Side-chain changes in a nanobody modelled against a pterin diphosphokinase

A leucine set among the prolines of a surface loop marks this site on 2-amino-4-hydroxy-6-hydroxymethyldihydropteridine diphosphokinase, a folate-pathway enzyme from Candidatus Hakubella thermalkaliphila. All structures and binding effects described here were computed, and none was measured.

Target sequence: MAKADREWCGYMAEVYIGLGSNMGDRENYLRRAVAELASRPGVRLLTCSSIYETSPVSPVEQGNYLNMVARIACDLVPLELLTVCEEIEELLGRKETPYVPLGPRPIDLDILLWEDLIYQSPELTIPHPYLTVRRFVLIPLLEIDKNLRLPGGDLLKSYLSELSLDDKVEFYANYDWVSIAHAP

Starting nanobody sequence: EVQLQASGGGLVQAGGSLRLSCAASGRTSNLNVWAWFRQAPGKEREFVTAIDNKYGDTSYTDSVKGRFTISRDNAKNTVYLEMNSLKPEDTAVYYCATFEFPGGRYYSRGLVPVYWGQGTQVTVSS

Predicted starting complex, target first:
Amino acid sequence: MAKADREWCGYMAEVYIGLGSNMGDRENYLRRAVAELASRPGVRLLTCSSIYETSPVSPVEQGNYLNMVARIACDLVPLELLTVCEEIEELLGRKETPYVPLGPRPIDLDILLWEDLIYQSPELTIPHPYLTVRRFVLIPLLEIDKNLRLPGGDLLKSYLSELSLDDKVEFYANYDWVSIAHAP
Amino acid sequence: EVQLQASGGGLVQAGGSLRLSCAASGRTSNLNVWAWFRQAPGKEREFVTAIDNKYGDTSYTDSVKGRFTISRDNAKNTVYLEMNSLKPEDTAVYYCATFEFPGGRYYSRGLVPVYWGQGTQVTVSS
């Protein structure tokens, strides 16, 4: 009901989405995922981080990831945005490449942070429960806003400084995703 | 807390079959991936197979493909491992494990088993 472009319906929350790919044409999967996300009703792409190449952490042997973070404006409720993420994953990955549990992924989209929202359901927890322990999440996230905080006030950069440097997180590329995602 | 109970191991001749079960109890709503690992004497624990709770997709290590089948019964919070055409190399303690993604599907990597069952011994004689 409240999704019309009226003055009060113009309010949109800022949400951070993690994107990752370690199968196939990884960069192309990221590009297509950002474009799909930006095209969805109730979602507007605000900015993206650089792309980083990162080590996999899994009991199943697999190749390196490309990871990035997108900041979006969103007027959806959390489970609706989760459904959007799952639909994009299905469209781009599962129909084209079989999903393998614990194995390589054509594309993943994860909801990381939603302003000061604390949300808990069987399907979704926000902030993402592994947000503060993954360099491949924190580095691109803090590229977008280095002063970003958890609900409750803790600075995310403090968690990054405490993490082991054992995993690879290296700059890969940077693109103007906002221009690319909105190109006709 | 989640408790996992693995069962169904035993002694079997090469070429035979066994079916393992792993039942979960306690707070099970966030269990997203079920897996079997195994540990042979003197070796490190290794991945055998997994099943995704949401999509039902499966994965297998190469040495068991075509011989082992993982399945689940969501109503019973139980997963099964059907092992056919067993070889002496399959001799190991088999462990079930679950991975929890609090709040749904998150990054596929960085998954660490949150809960482990006690092992069940499988011995395949030649």
């Amino acid at each position: 009901m409240a999704k019309a472009d009226r003055e009060w319906c113009g309010y949109m929350a800022e949400v951070y989405i993690g994107l990752g790919s370690n199968m196939g044409d990884r960069e192309n999967y990221l590009r297509r995922a950002v474009a799909e996300l930006a095209s969805r009703p109730g979602v507007r792409l605000l900015t993206c981080s650089s792309i980083y190449e990162t080590s996999p952490v899994s009991p199943v042997e697999q190749g390196n990831y490309l990871n990035m973070v997108a900041r979006i404006a969103c007027d959806l409720v959390p489970l609706e945005l989760l459904t959007v993420c799952e639909e994009i994953e299905e469209l781009l990955g599962r129909k084209e490449t079989p999903y393998v549990p614990l194995g390589p992924r054509p594309i993943d989209l994860d909801i990381l942070l939603w302003e000061d929202l604390i949300y808990q359901s069987p399907e979704l927890t926000i902030p993402h429960p592994y947000l503060t322990v993954r360099r491949f999440v924190l580095i691109p996230l803090l590229e977008i806003d280095k002063n970003l905080r958890l609900p409750g006030g803790d600075l995310l950069k403090s968690y990054l400084s405490e993490l082991s440097l054992d995993d690879k997180v290296e700059f890969y590329a940077n693109y103007d995703w906002v221009s690319i995602a909105h190109a006709p | 807390e989640v408790q996992l109970q693995a069962s169904g191991g035993g002694l079997v001749q090469a070429g035979g079959s066994l079916r393992l079960s792993c039942a979960a109890s306690g707070r099970t709503s966030n269990l997203n991936v079920w897996a079997w690992f195994r540990q042979a004497p003197g070796k490190e624990r290794e991945f055998v197979t997994a099943i995704d709770n949401k999509y039902g997709d499966t994965s297998y290590t190469d040495s068991v493909k075509g011989r082992f089948t993982i399945s689940r019964d969501n109503a019973k919070n139980t997963v099964y491992l059907e092992m056919n055409s067993l070889k002496p190399e399959d001799t190991a303690v088999y462990y079930c494990a679950t991975f929890e993604f609090p709040g749904g599907r998150y990054y596929s990597r960085g998954l660490v088993p949150v809960y482990w069952g006690q092992g069940t011994q499988v011995t395949v004689s030649s």

Numbering is sequential along each chain, with no antibody scheme applied. Initially, binder Val33, Ala50 and Phe99 gathered around that leucine, target Leu102. The binder's framework lay against target Pro59 and Val60, CDR2 met target Tyr99 and Pro101, and CDR3 reached target Glu89, Arg134 and Phe136. Each variant was made from, and compared with, the best design so far, called the reference.

(1) N30R in CDR1 and G103Y in CDR3 left predicted affinity about level. Binder Arg30 only grazed the target around Pro122, while Tyr103 exchanged the glycine's backbone hydrogen bond to target Thr125 for packing against Leu124. Neither change was kept.

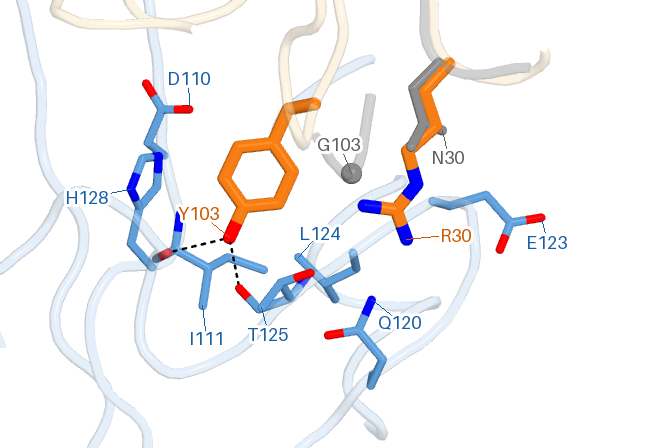
G103Y and N30R near target Gln120, Leu124 and Thr125, with the old binder overlaid on the new pose, old side chains gray, new ones orange and target residues blue. Each close-up shows one of several predicted models, with close polar atoms joined by dashes; the text counts only contacts that most of the models share.

(2) I51W in CDR2 and Y107Q in CDR3 made little difference to the prediction. Binder position 51 stayed marginal to target Pro101. Binder Gln107 gave up the tyrosine's packing on target Phe136 and hydrogen-bonded to Asp110, perhaps an even trade. The reference stood.

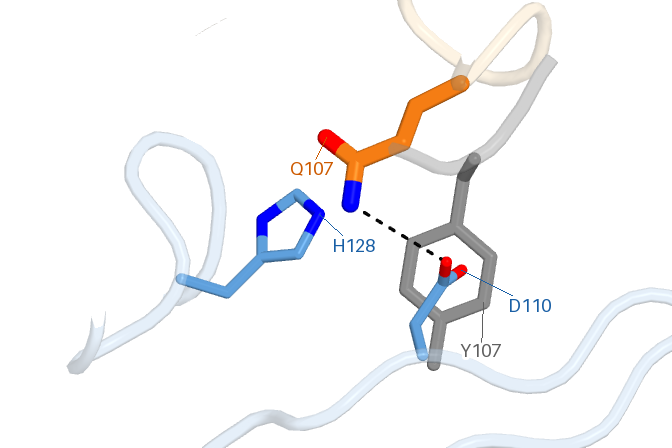
Y107Q with target Asp110 and His128, the old binder overlaid on the new pose.

(3) R109M in CDR3 came out ahead in the prediction and became the reference. The arginine had hydrogen-bonded to target Thr54, Ser55 and Asn67 and lain against Pro56, Tyr65 and Phe136. The methionine settled among target Leu112, His128, Tyr130, Phe136 and Val137, its backbone bonding to Arg134. This largely hydrophobic pocket probably rewarded a flexible, uncharged side chain that was cheap to remove from water.

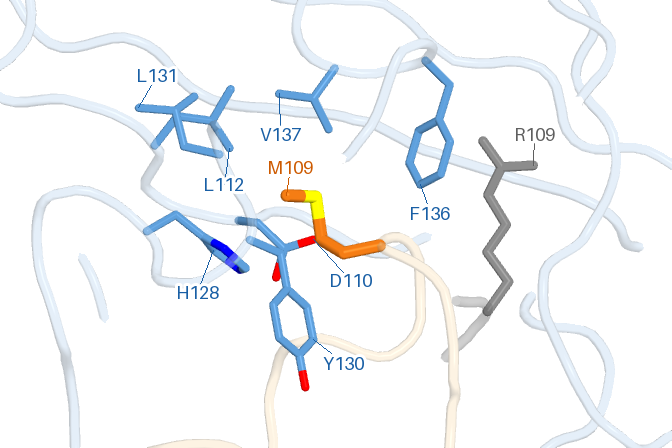
R109M among target Leu112, His128, Tyr130, Phe136 and Val137, the old binder overlaid on the new pose.

(4) N30M in CDR1 with G110I in CDR3 gave neither a predicted gain nor a loss. Binder residue 30 still only brushed target Pro122. Binder Ile110 rested on target Tyr130, which the glycine had merely skirted, but the pair was not retained.

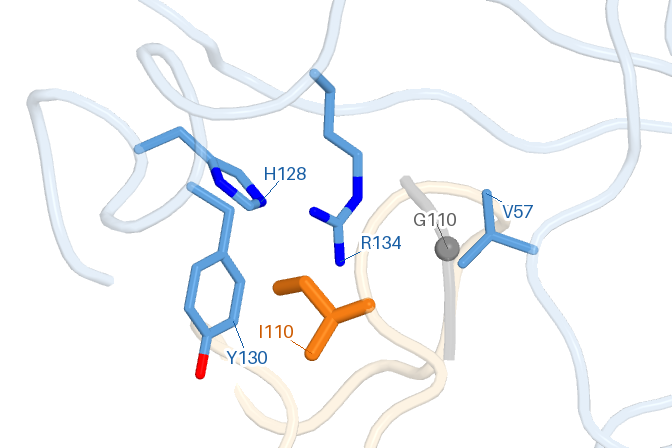
G110I beside target Val57, His128, Tyr130 and Arg134.

(5) I51T in CDR2 was neutral in the calculation and was set aside. Like isoleucine and tryptophan, threonine scarcely reached target Pro101, suggesting that this position contributed little. A new salt bridge between binder Lys54 and target Glu86 brought no evident advantage.

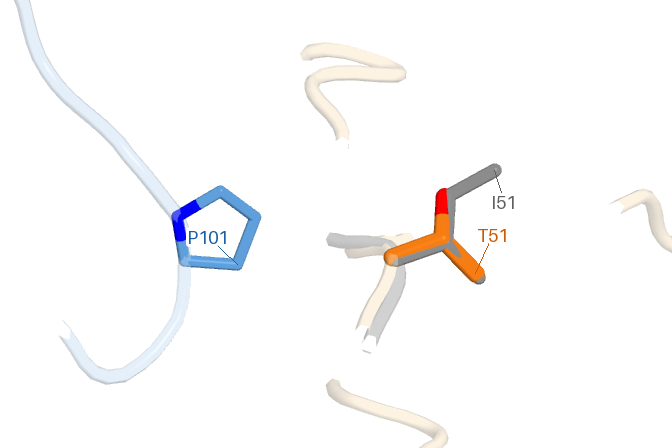
I51T near target Pro101.

(6) With Y106I and G110D, both in CDR3, predicted affinity held steady, as did the reference. Binder residue 106 remained peripheral. The new aspartate packed against target Tyr130 and paired with Arg134, while binder Asp52 lost contact with target Pro101. Exposed salt bridges often barely repay the cost of displacing water.

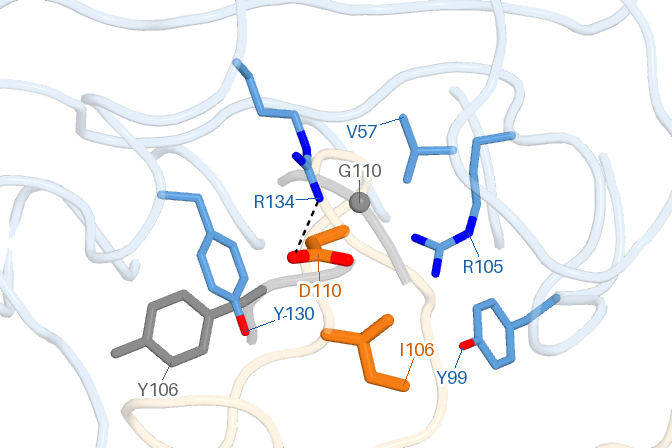
Y106I and G110D with target Tyr99, Arg105, Tyr130 and Arg134, the old binder overlaid on the new pose.

(7) The CDR3 changes R105S and S108Y were neither favored nor disfavored by the calculation, and were dropped. Binder Ser105 replaced the arginine's salt bridges to target Glu86 and Glu89 with hydrogen bonds to Glu89 and Asp110. Binder Tyr108 lay on target Tyr65, whereas the serine had bonded to Asp108 and Asp110. The effects may have offset each other.

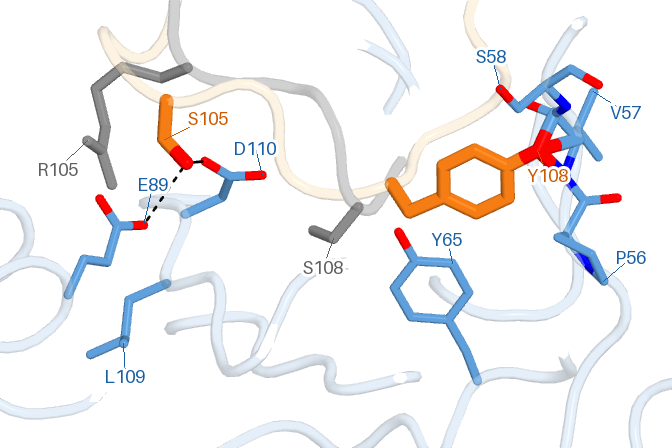
S108Y and R105S with target Tyr65, Glu89, Leu109 and Asp110.

(8) D57N in CDR2 and Y107S in CDR3 produced a predicted gain and were carried forward. Binder Asn57 packed on target Pro101 as the aspartate had. Binder Ser107 fitted against target Asp108, which the tyrosine had hardly reached, and hydrogen-bonded to Asp110. Binder Phe101 also gained contact with target Leu102, while binder Ala50 lost it. A small hydroxyl plausibly suited the acidic patch, although neither change was tested alone.

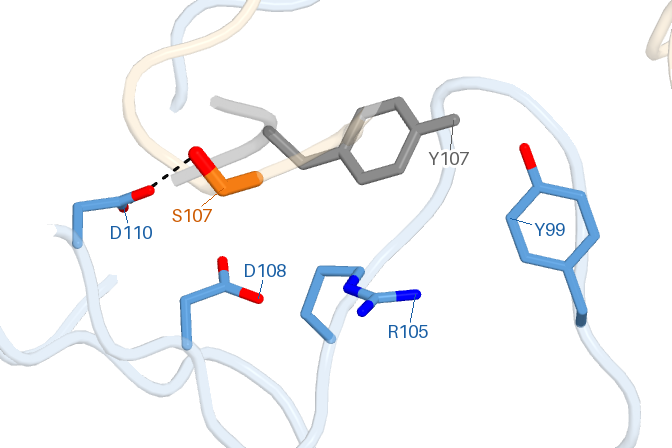
Y107S with target Tyr99, Arg105, Asp108 and Asp110.

(9) With S59K in CDR2 and L111F and V112D in CDR3, predicted affinity increased, giving a new reference. Binder Lys59 exchanged a hydrogen bond to the backbone of target Pro101 for packing along Val60, Val100 and Pro101, presumably through its long aliphatic stem. Binder Phe111 kept the leucine's contacts with target Pro59 and Leu102, added Ser58, and bonded through its backbone to Arg134. Binder Asp112 engaged target Tyr130, whereas the valine had only grazed Arg134. The credit could not be divided among them.

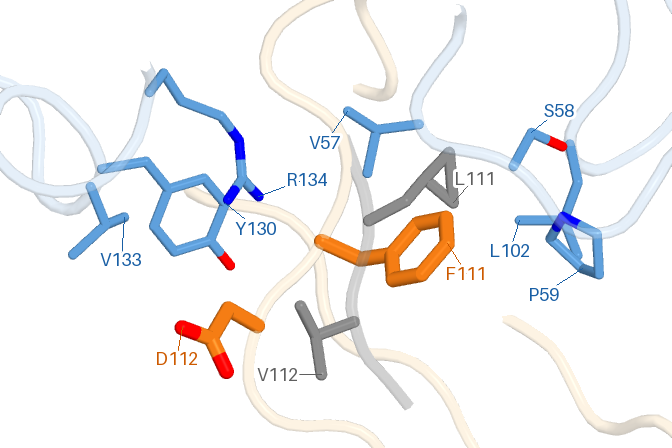
L111F and V112D with target Ser58, Pro59, Leu102, Tyr130 and Arg134.

(10) D52Q in CDR2, with G103L and G110Y in CDR3, caused a large predicted loss and was rejected. No reliable pose emerged, so the new contacts could not be read. Binder Asp52 had hydrogen-bonded to target Tyr99 and packed on Tyr99 and Pro101. Both glycine positions had accepted larger residues in earlier backgrounds, leaving the cause uncertain.

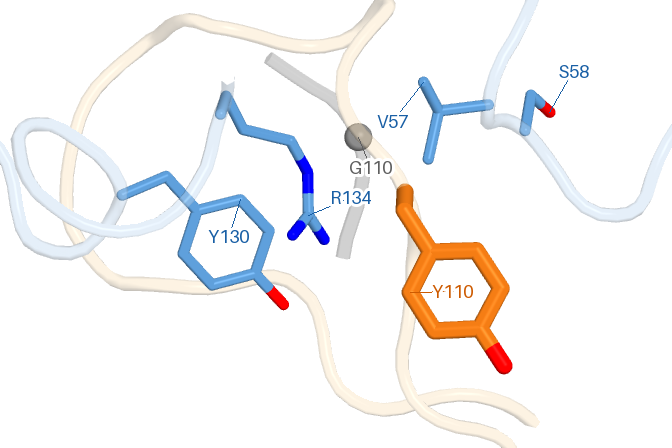
G110Y with target Val57, Ser58, Tyr130 and Arg134.

(11) A50I in CDR2 and Y106F in CDR3 came out far behind in the prediction and were discarded. Binder Ile50 met target Val60 and Leu102 instead of Pro101, and binder Phe106 lacked the tyrosine's hydrogen bond to the backbone of target Leu102. Binder Val33 lost target Pro101 and Leu102, and binder Lys59 lost Pro101. The bulkier isoleucine may have displaced this target loop, though its effect was not isolated.

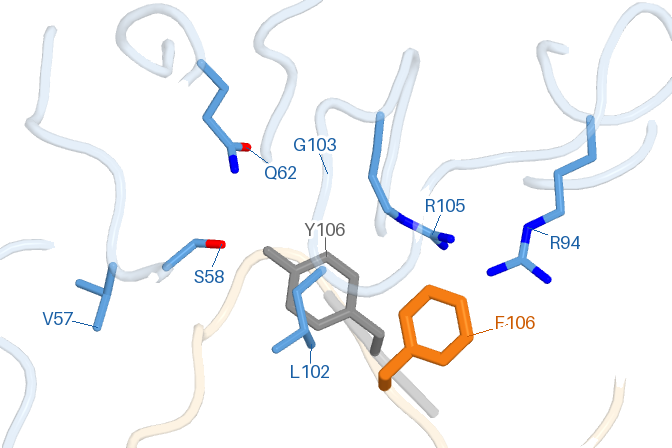
Y106F with target Leu102, Gly103 and Arg105.

(12) Y106R and F111Y, both in CDR3, left the prediction essentially unchanged and were not adopted. Binder Arg106 lay against target Tyr99 and Arg105 without the hydrogen bond to Leu102, suggesting that this bond was dispensable. Binder Tyr111 kept target Leu102 and paired backbones with Val57, but lost Ser58, Pro59 and Arg134.

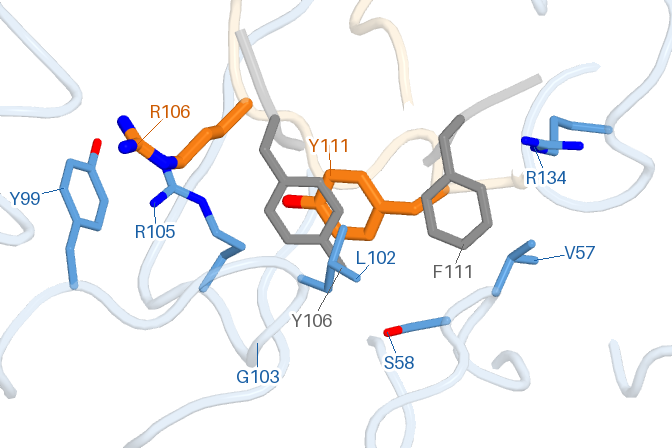
Y106R and F111Y with target Val57, Tyr99, Leu102 and Arg105.

(13) P102W and S108K in CDR3 were disfavored by the calculation, so the reference remained. Binder Trp102 exchanged the proline's contact with target His128 for Thr125. Binder Lys108 extended beyond the serine's contacts to bond with target Thr54, Ser55 and Asn67, much as the original Arg109 had. Meanwhile binder Val33, Phe101 and Phe111 lost target Pro101, Leu102 and Pro59, respectively. The added polar contacts apparently did not compensate for the disturbed packing.

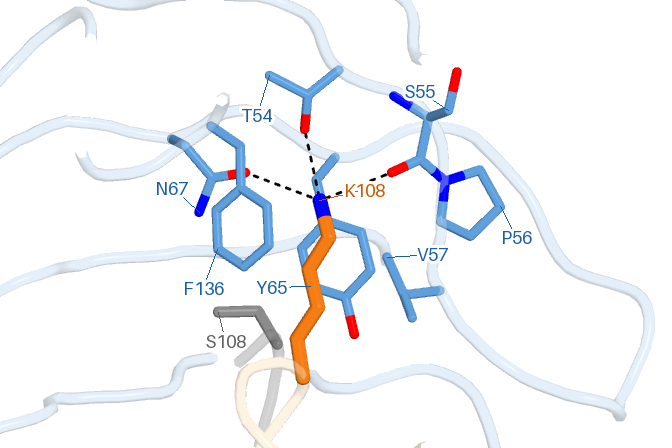
S108K with target Thr54, Ser55, Tyr65, Asn67 and Phe136.

(14) D52E in CDR2 decreased predicted affinity and was not kept. The glutamate still packed on target Tyr99 and Pro101 but lost the hydrogen bond to Tyr99, and binder Asp112 lost its backbone bond to target Tyr130. With charge conserved, the extra methylene was the likely difficulty.

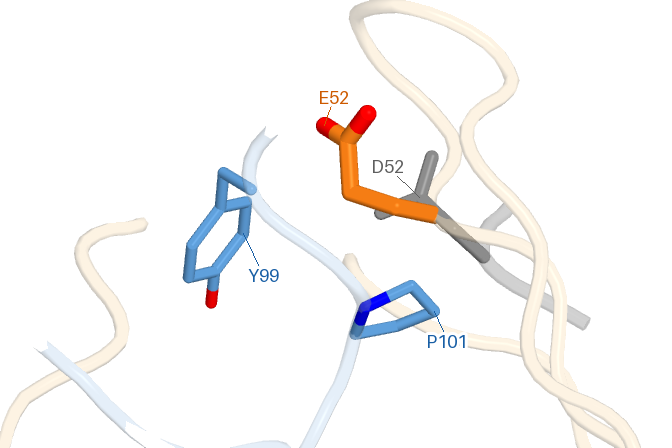
D52E beside target Tyr99 and Pro101.

(15) F99Y and Y106P in CDR3 were favored by the calculation and formed the new reference. Binder Tyr99 preserved the phenylalanine's packing on target Pro59 and Leu102. Binder Pro106 gave up target Leu102 and rested on target Tyr99 and Arg105. Binder Ser108 gained target Gly20 and Asp108, while binder Phe111 traded target Ser58 and Pro59 for a backbone bond to Val57. Similar shifts had been neutral in variant 12, so contacts alone did not explain the gain; proline may have stiffened CDR3.

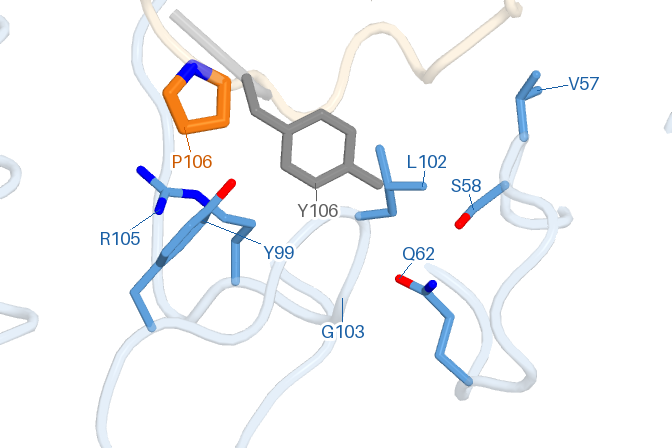
Y106P with target Tyr99, Leu102, Gly103 and Arg105.

(16) D52E, applied to this reference, brought a predicted loss and was rejected. Both acids packed on target Tyr99 and Pro101, but binder Tyr99 lost target Pro59 and binder Pro102 lost target Tyr130. Here the aspartate had no hydrogen bond to lose, so overall fit, rather than that bond alone, probably explained the preference for the shorter side chain.

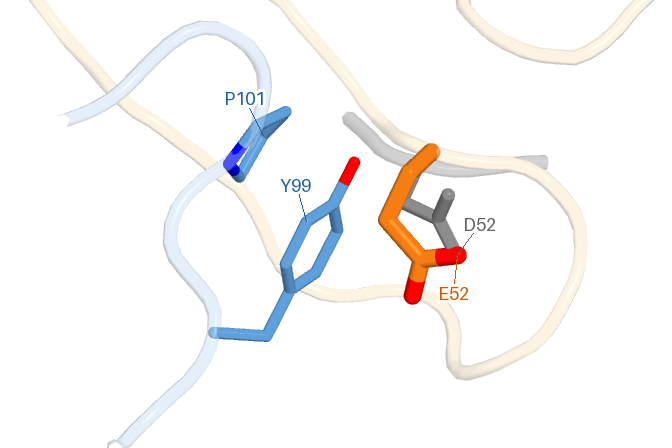
D52E with target Tyr99 and Pro101 in the updated background.

The best design overall was variant 15, carrying D57N, S59K, F99Y, Y106P, Y107S, R109M, L111F and V112D. It came out far ahead of the start in the prediction, with a moderately confident interface.

Final sequence: EVQLQASGGGLVQAGGSLRLSCAASGRTSNLNVWAWFRQAPGKEREFVTAIDNKYGNTKYTDSVKGRFTISRDNAKNTVYLEMNSLKPEDTAVYYCATYEFPGGRPSSMGFDPVYWGQGTQVTVSS

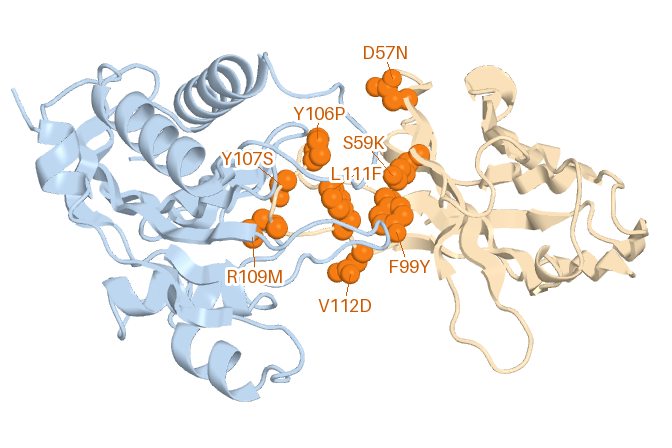
The final complex, target pale blue and binder pale orange, with side chains that differ from the start as orange spheres.

The predictions favored a flexible hydrophobe at binder position 109, where methionine occupied the pocket of target Leu112, His128, Tyr130 and Val137; this was the only gain traced to a single change. They also favored close packing around target Pro101 and Leu102, supplied by small binder residues at 33 and 50, aspartate at 52, lysine at 59 and aromatics at 99, 101 and 111. Binder Phe37 and Phe47 covered target Pro59.

The acidic patch of target Glu86, Glu89, Asp108 and Asp110 was met by binder Arg105, which was not clearly essential, and by serines at 107 and 108. Binder Asn57, Pro106 and Asp112, the last paired with target Arg134, belonged to favored combinations, while changes at binder positions 30 and 51 offered no evident benefit.

The calculations argued most clearly against lengthening binder Asp52 or retaining arginine at 109. With less certainty, they disfavored the combinations A50I with Y106F, P102W with S108K, and D52Q with G103L and G110Y. Where a pose could be read, added contacts did not help if packing on the target's Pro101 and Leu102 loop was loosened at several points.